Single-residue changes in a minibinder against a teleost nuclear receptor ligand-binding domain

The surface covered by the binder is a broad, mostly helical face of an NR LBD domain-containing protein from teleost fish (Teleostei). It is rich in leucine and aromatic side chains, with polar and charged residues among them, and it takes in the N-terminal segment, several loops and short stretches of strand. The binder is a 94-residue minibinder of three helices, all of which touch this surface. All structures and binding effects described here come from computational prediction, and none from experiment.

Target sequence: MLSFFSIFKNDNLTEQHMHRRPGAVLQQQASSCRSKKNVALRCPQITCKTASAVLAKTLKFVKNVPCFQELPAEDQIVLVQSSWAPLLVLGMAQDRVDFETRETPEPSMLQKILTSGQERRGSPHEQRDQGVTLADIQGIKEFLTKCWGLDISTKEYVYLKGVLLFNPDLEGLQCVHYIHRLQSEAHQALSEYVKMIHREDPARLVKLFIALSML

Starting binder sequence: MRRFRRMIRRLRRFWRRMNRDERFAIWLIINYENAIVMLEEELERAMRRLEEGDDDDREEIEEEIERLRKELAELEKDFINFLDLFLEGIGGNR

Predicted structure:
């Protein structure tokens, strides 16, 4: 059966002779003996499909914000480049996307292809394997757990996304003052909502921003 | 298609300077590969069962193969769409 990834057969030319012989595996095993551990999703089909839907919703949310649409194209690019990934993670919190991991002995083919060409012989102390770390995954899971413990509402998520998106401190922005005002409006709207709905917890706004700071 | 190779080349350039959340998003892309490979292996096993098995279960196995093929095609399409969304998120940062 043909693999979807079979188009990379020739891209494995550095491995073609090693692929035919155990020697390539032995060199890769030697690199693995340097205590590198690869982490993968336990149920990747379910989690990846769900996360993809969250990303689609995230980018659609950004495109449909009226005040965002009116910014110069250059500012739109800067804001999206800075915020799309943390907005994805925040959207995963909102949609209650949980996941489990497992350790794997070898990196996947795609991971190897993405990192190929940066390898130096016998000198890997540069961050050539700059993929996700176990600490990165643990940090993401801690953030998700924090958000779920706060039982964040749909309105609160919308305002938090606004605060994330309209970051006036980014370099290269043209409309800094307007973006700052938009962020302040999202912040104020969140503050007023929290005061109205959660009078019993005067620290809730601070708790929400502490969680946001974990992004 | 040439589109997929182009998408992977753009992703390679982005890889070098990523923050934690971007590394996590790339990790999701890599796990799409895991999902596709796992489903391809499941389909291969079902096809071997059909070729090596008795006629007793033939119709049931053929239904499973058709279901797996449809699911795999959908997963591959979803993967390409996710790459498009990812590349849209990083914008024109080449």
């Amino acid at each position: 059966m043909l693999s979807f990834f079979s188009i990379f057969k020739n891209d494995n030319l550095t491995e073609q002779h090693m692929h035919r012989r155990p020697g390539a595996v032995l060199q890769q095993q030697a690199s693995s003996c340097r205590s590198k551990k690869n982490v993968a999703l336990r149920c990747p089909q379910i989690t990846c499909k769900t996360a993809s839907a969250v990303l689609a919703k995230t980018l659609k949310f950004v495109k449909n914000v009226p005040c965002f649409q009116e910014l110069p194209a250059e500012d739109q690019i800067v804001l999206v480049q800075s915020s799309w990934a943390p907005l994805l993670v925040l959207g995963m919190a909102q949609d209650r996307v949980d996941f489990e991991t497992r350790e794997t002995p070898e990196p996947s083919m795609l991971q190897k292809i993405l990192t190929s060409g940066q390898e130096r012989r016998g000198s890997p102390h540069e961050q050539r394997d700059q993929g996700v770390t176990l600490a990165d995954i643990q940090g993401i899971k801690e953030f998700l757990t924090k958000c779920w413990g706060l039982d964040i509402s749909t309105k609160e998520y919308v305002y938090l996304k606004g605060v994330l998106l309209f970051n006036p401190d980014l370099e290269g922005l043209q409309c800094v003052h307007y973006i700052h005002r938009l962020q302040s409006e999202a912040h104020q709207a969140l503050s007023e909502y929290v005061k109205m709905i959660h009078r019993e917890d005067p620290a809730r706004l601070v708790k929400l921003f502490i969680a946001l700071s974990m992004l | 298609m040439r589109r997929f190779r182009r998408m992977i080349r753009r992703l390679r350039r982005f890889w070098r300077r990523m923050n934690r959340d971007e590394r996590f998003a790339i990790w999701l892309i890599i796990n799409y590969e895991n999902a596709i490979v796992m489903l391809e292996e499941e389909l291969e096993r079902a096809m071997r069962r059909l070729e090596e098995g008795d006629d007793d279960d033939r119709e049931e196995i053929e239904e499973e193969i058709e279901r797996l093929r449809k699911e795999l095609a959908e997963l591959e399409k979803d993967f390409i769409n996710f790459l498009d969304l990812f590349l849209e998120g990083i914008g024109g940062n080449r």

Each variant makes one change to the best design so far, initially the starting design, and is compared with it.

(1) The first variant changes R to P at position 16, in helix 1, and is predicted to bind about as tightly as the starting design. The arginine only grazes target Q118, and so does the proline. Proline often disrupts helices, but this site lies near the end of helix 1 and contributes little to the interface, which may be why it is tolerated. The change is not carried forward.

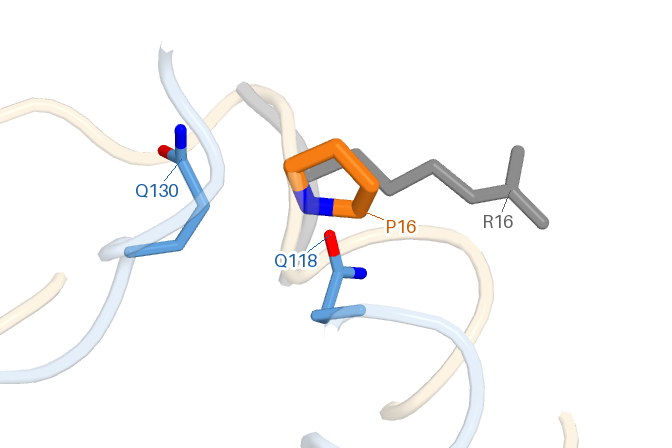
R to P at binder position 16, with the old side chain in gray, the new one in orange, and target Q118 and Q130 in blue. The close-ups each come from a single predicted structure, whose polar contacts are dashed; some don't hold up in repeat predictions, and the text doesn't count them.

(2) With A to Q at position 25, in helix 2, the design is predicted to bind far more weakly. The alanine's methyl group rests against target W84. Glutamine reaches instead to target A85 and L88, and binder E22 also loses its contact with W84. A likely reading is that this close-fitting, nonpolar site has little room for a longer side chain and no good partner for a polar amide. Alanine stays.

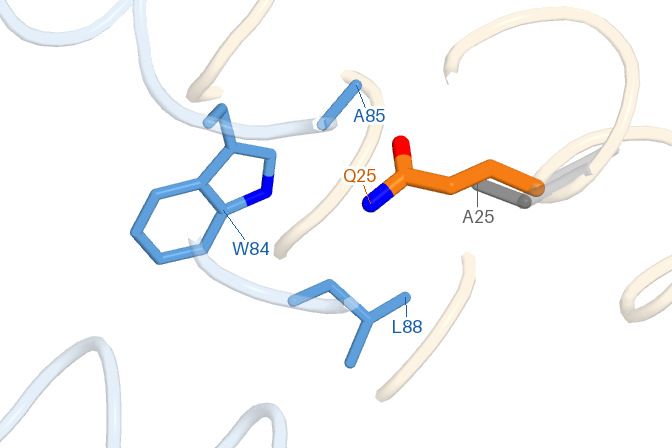
A to Q at binder position 25, shown with target W84, A85 and L88.

(3) Changing N to I at position 31, in helix 2, gives a variant predicted to bind much more weakly. The asparagine lies against target L41 and forms a hydrogen bond with its backbone, in a strand. Isoleucine cannot make that bond, which suggests that the amide helps to anchor helix 2. The variant cannot be placed reliably on the target, however, so this inference rests on the original contacts alone. N31 is retained.

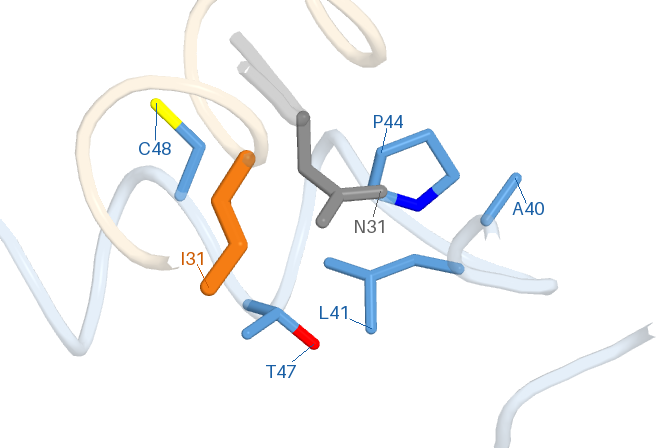
N to I at binder position 31, with target A40, L41, P44, T47 and C48.

(4) E to S at position 44, further along helix 2, leaves predicted binding essentially unchanged. Both side chains make only glancing contact with target M1. At this edge of the interface, the length and charge of glutamate appear to matter little. The starting design remains the best so far.

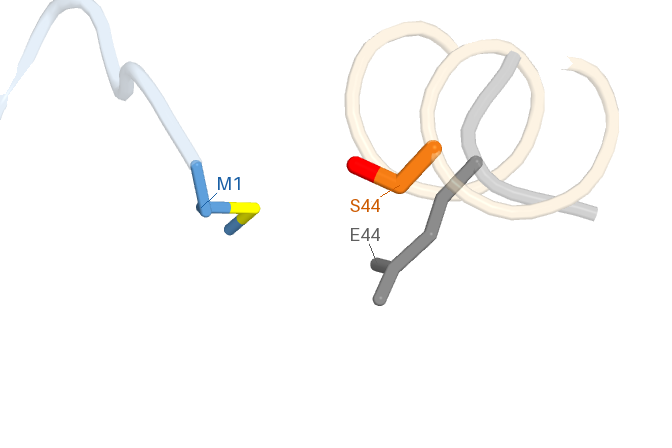
E to S at binder position 44, beside target M1.

(5) The variant with F to W at position 79, in helix 3, is predicted to bind more weakly. Phenylalanine sits against both target F4 and F5, whereas tryptophan keeps only F5. The losses spread to helix 1, where the binder's own F4 parts from target F4 and I7, and binder I8 from target F8. The larger ring probably disturbs a hydrophobic cluster that two binder helices form with the target's N-terminal segment. The change is discarded.

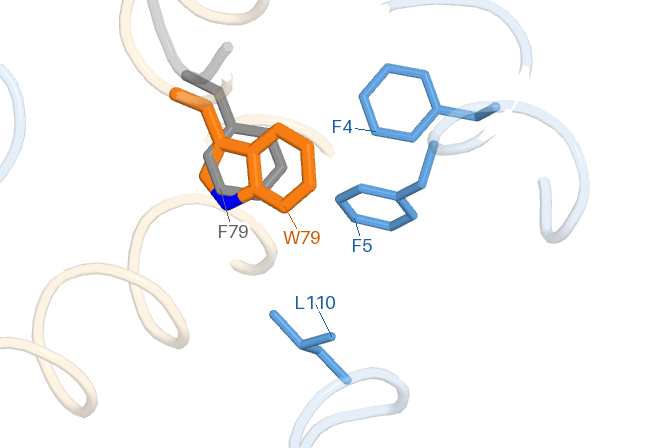
F to W at binder position 79, with target F4, F5 and L110.

(6) After a change of R to K at position 20, at the start of helix 2, the design is predicted to bind about as well as before. Lysine preserves the arginine's contact with target D136 and its hydrogen bond to the backbone of target M214, though it no longer meets target I140. Either long, positively charged side chain seems adequate beside the acidic D136. Arginine is kept.

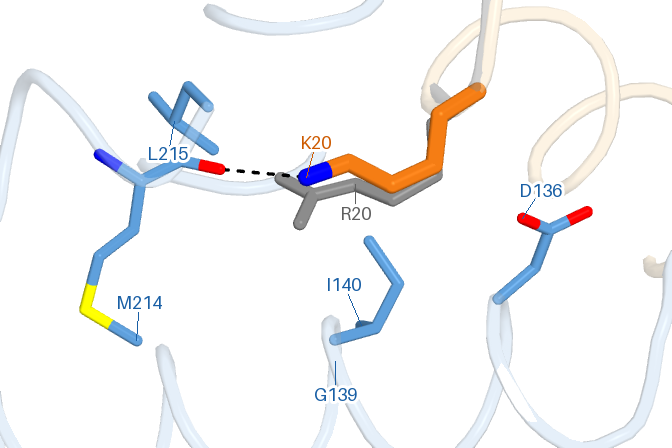
R to K at binder position 20, shown with target D136, I140, M214 and L215.

(7) Changing F to Y at position 4, in helix 1, is predicted to make the design bind more weakly. The phenylalanine nestles among target F4, F5, I7 and F8. Tyrosine gives up all of these and merely brushes target L110. Because the two side chains differ only by a hydroxyl, the likely cause is that this polar group fits poorly in the oily cluster and displaces the ring. Phenylalanine remains in place.

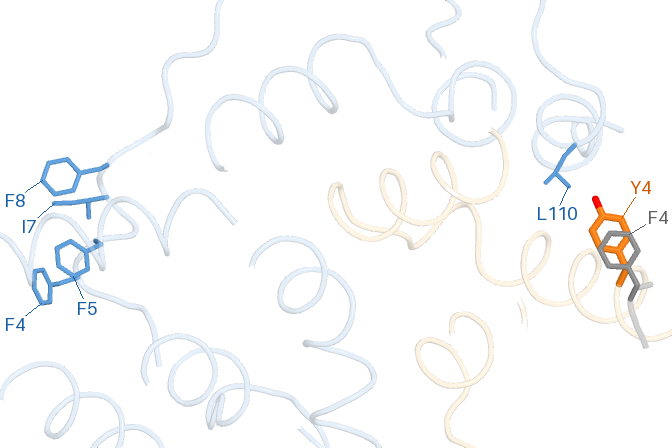
F to Y at binder position 4, with target F4, F5, I7, F8 and L110.

(8) A variant carrying E to L at position 41, in helix 2, is predicted to bind more weakly. Neither residue makes lasting contact with the target. A hydrogen bond between binder E71 and target Q45 disappears, but it also disappears in variant 1 with no apparent cost. The contacts therefore do not explain this result, and the change is not adopted.

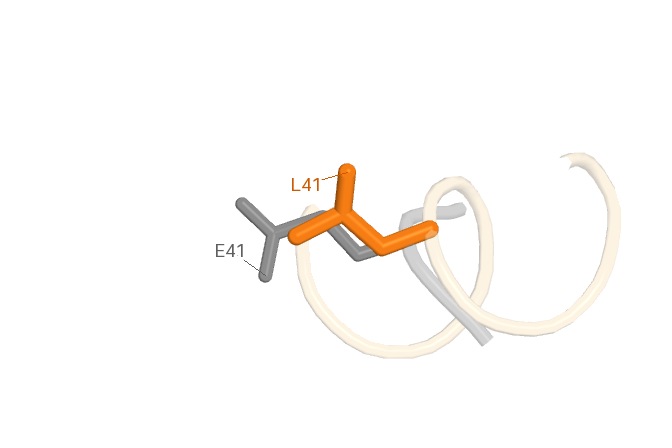
E to L at binder position 41, with no target residue near enough to be drawn.

(9) Predicted binding holds steady with I to V at position 90, at the end of helix 3. Valine still leans on target W84, and the hydrogen bond to target Q81 survives, as might be expected of a bond made by the binder's backbone. The extra carbon of isoleucine seems dispensable, but removing it brings no clear gain, so I90 stays.

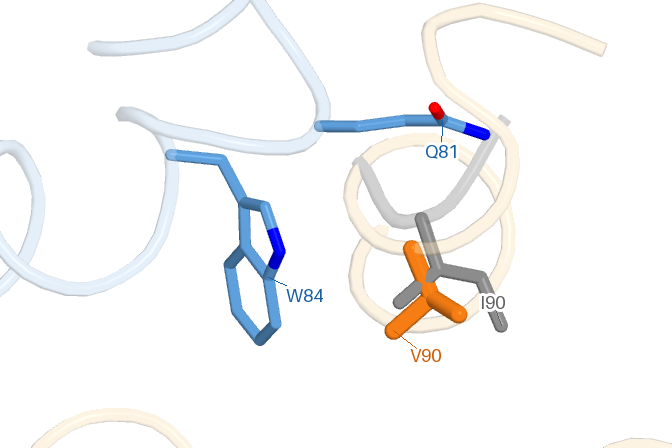
I to V at binder position 90, beside target Q81 and W84.

(10) With F to L at position 4, the design is predicted to bind about as tightly as the best so far. Leucine holds on to target F4 and F8 while losing target F5 and I7, and binder F79 picks up target L110. Taken with variant 7, this suggests that the position needs a wholly nonpolar side chain more than it needs an aromatic ring. The starting design is still the basis for comparison.

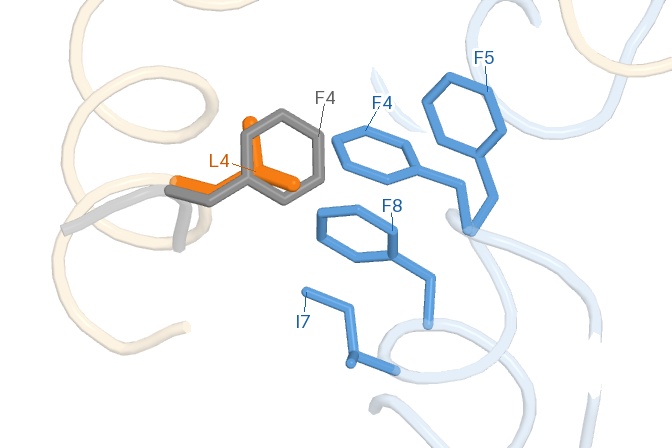
F to L at binder position 4, shown with target F4, F5, I7 and F8.

(11) The variant with D to L at position 21, early in helix 2, is predicted to bind more tightly. Aspartate places a negative charge against target A85, P86 and V89, all of them nonpolar. Leucine keeps these neighbours and also reaches target L215. Nearby, binder E22 gains a hydrogen bond to target W84 and binder I26 settles against the same ring, while binder R20 lets go of target I140 and M214. The gain plausibly comes from covering a hydrophobic patch without the cost of stripping water from a carboxylate. This variant becomes the best design so far, and L21 is carried forward.

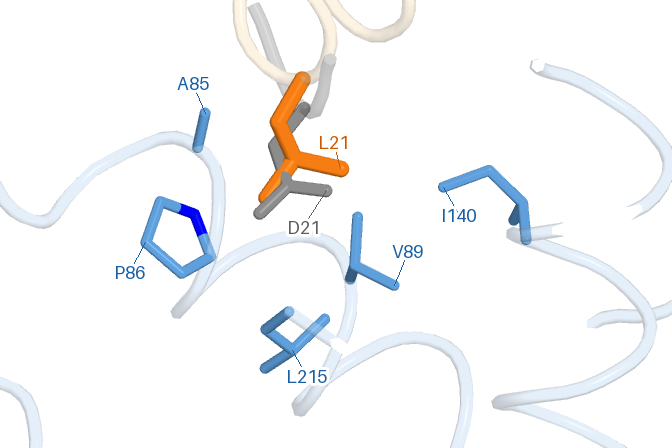
D to L at binder position 21, with target A85, P86, V89, I140 and L215.

(12) When Y to F at position 32, in helix 2, is added to the L21 design, the result is predicted to bind far more weakly. The tyrosine lies against target C48 and forms hydrogen bonds with its backbone and with target S52. Phenylalanine still touches C48 but, lacking the hydroxyl, makes neither bond. Other contacts shift in both directions, yet the lost bonds are the most direct explanation. The contrast with position 4 suggests that a hydroxyl at the interface is valuable where it has partners and costly where it has none. Y32 is retained.

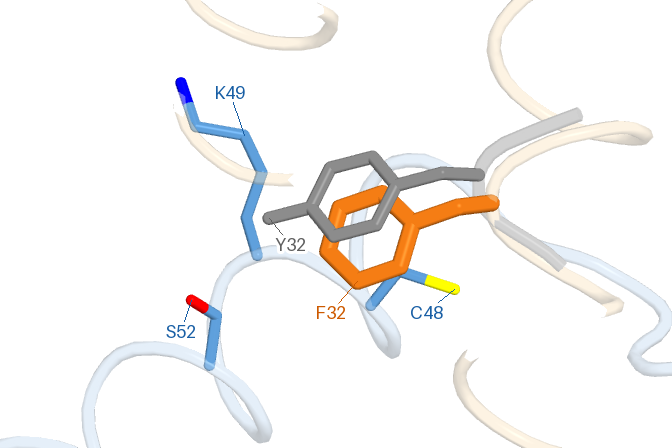
Y to F at binder position 32, beside target C48, K49 and S52.

(13) R to E at position 23, in helix 2, yields a design predicted to bind more weakly. In the best design so far, the arginine only skims target Q118, Q127, D129 and V132, although in the starting design it forms a salt bridge with target D136. Glutamate puts a negative charge close to that same aspartate. Repulsion is the probable cause, so charge can matter even where direct contact is light. The change is dropped.

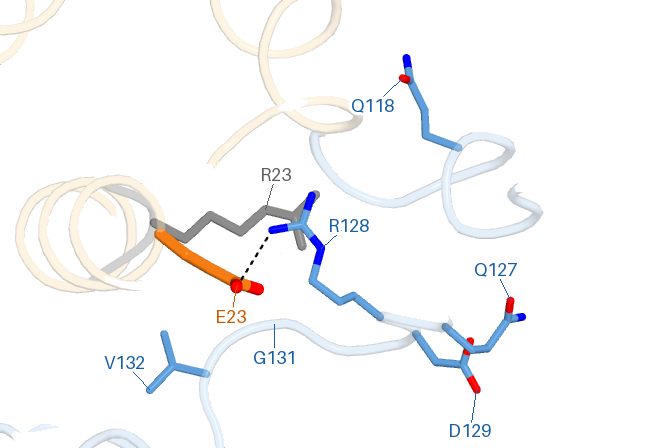
R to E at binder position 23, shown with target Q118, Q127, D129 and V132.

(14) With L to R at position 75, in helix 3, the binder is predicted to bind more weakly. Leucine rests on target Q45, whereas arginine lies against target K49, bringing two positively charged side chains together. Further away, binder E22 loses its hold on target W84, while binder R23 regains its salt bridge with target D136. The pairing of like charges may account for the result, though the distant shifts make this uncertain. Leucine is kept.

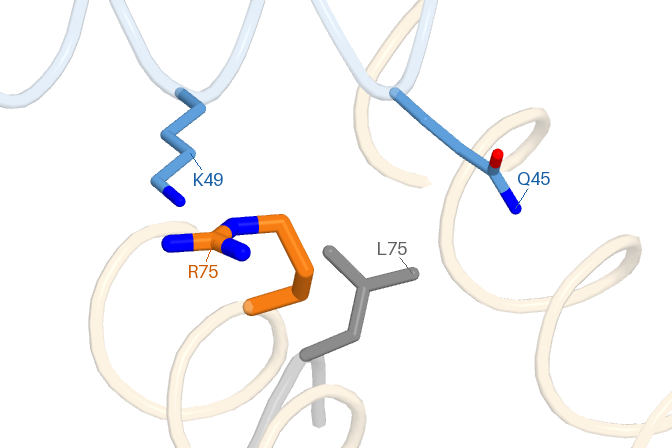
L to R at binder position 75, with target Q45 and K49.

(15) Changing I to F at position 29, in helix 2, gives a variant predicted to bind more tightly. Isoleucine hardly reaches the target, making only faint contact with its C48. The phenylalanine ring extends to target A51, S52, L55 and L88, spanning two target helices. Contacts along binder helix 1 also rearrange, with R5 gaining target F8 and R12 losing hydrogen bonds to the backbone of target I113 and S116. The simplest inference is that the ring fills a largely hydrophobic hollow that isoleucine leaves empty. F29 joins L21 in the best design so far.

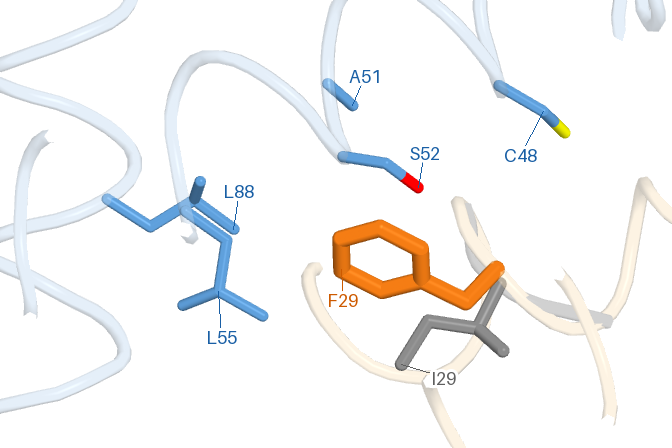
I to F at binder position 29, shown with target C48, A51, S52, L55 and L88.

(16) The variant with E to I at position 22, in helix 2, is predicted to bind much more weakly. Glutamate sits against target A85, while isoleucine only grazes target W84 and A85. In helix 1, binder F4 loses target F4 and F5, and binder R5 loses target F8, although some contacts form along helix 2. The branched side chain may change how the binder seats itself, but the local contacts do not account for so large an effect. E22 is retained.

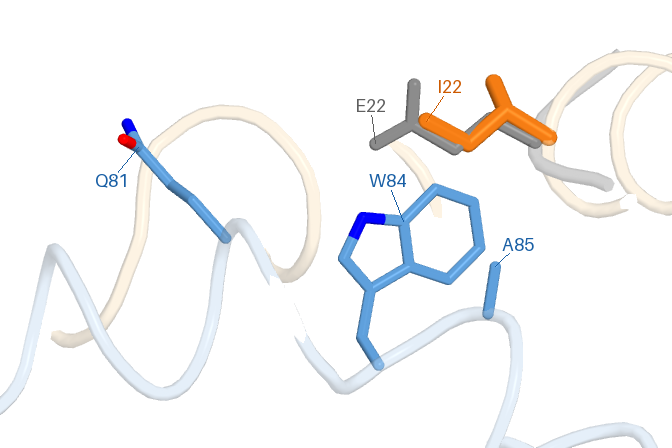
E to I at binder position 22, with target Q81, W84 and A85.

The best design overall is variant 15, which combines D to L at position 21 with I to F at position 29. It is predicted to bind far more tightly than the starting design, and its interface is modelled with confidence.

Final binder sequence: MRRFRRMIRRLRRFWRRMNRLERFAIWLFINYENAIVMLEEELERAMRRLEEGDDDDREEIEEEIERLRKELAELEKDFINFLDLFLEGIGGNR

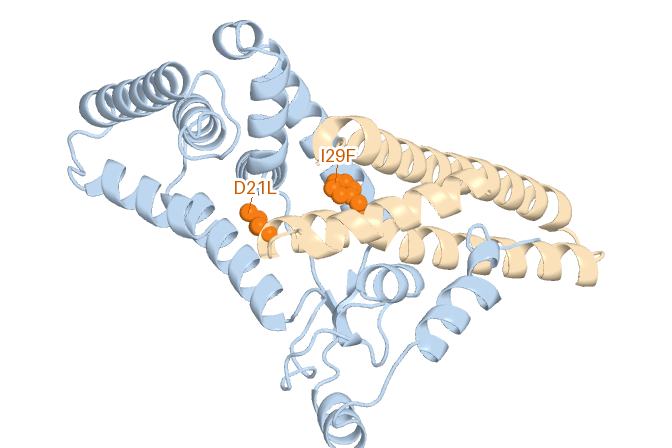
The whole final complex, with the target in pale blue, the binder in pale orange, and the changed side chains L21 and F29 as orange spheres.

For this target, the predictions favor a binder whose second helix carries the core of the interface, with nonpolar side chains sized to each site. These are leucine at position 21 for the patch around target P86 and V89, a small alanine at 25 against target W84, and phenylalanine at 29 between target L55 and L88. They also favor specific hydrogen-bonding groups, namely asparagine at 31 for the backbone of target L41 and tyrosine at 32 for target C48 and S52. Binder F24, W27 and E33 make extensive modelled contacts as well, although no variant tests them. On the flanking helices, phenylalanine or leucine at position 4 and phenylalanine at 79 suit the target's N-terminal aromatic cluster, and either isoleucine or valine serves at 90. Near target D136, the favored residues are positive, with arginine or lysine at 20 and arginine at 23.

The predictions disfavor added bulk at positions 25 and 79, a hydroxyl at 4, removal of the hydrogen-bonding groups at 31 and 32, and like charges beside target D136 or K49. Nor do they reward hydrophobicity for its own sake, since glutamate is preferred to isoleucine at 22 and to leucine at 41. Added nonpolar surface is predicted to help where the target offers a matching surface and room to reach it.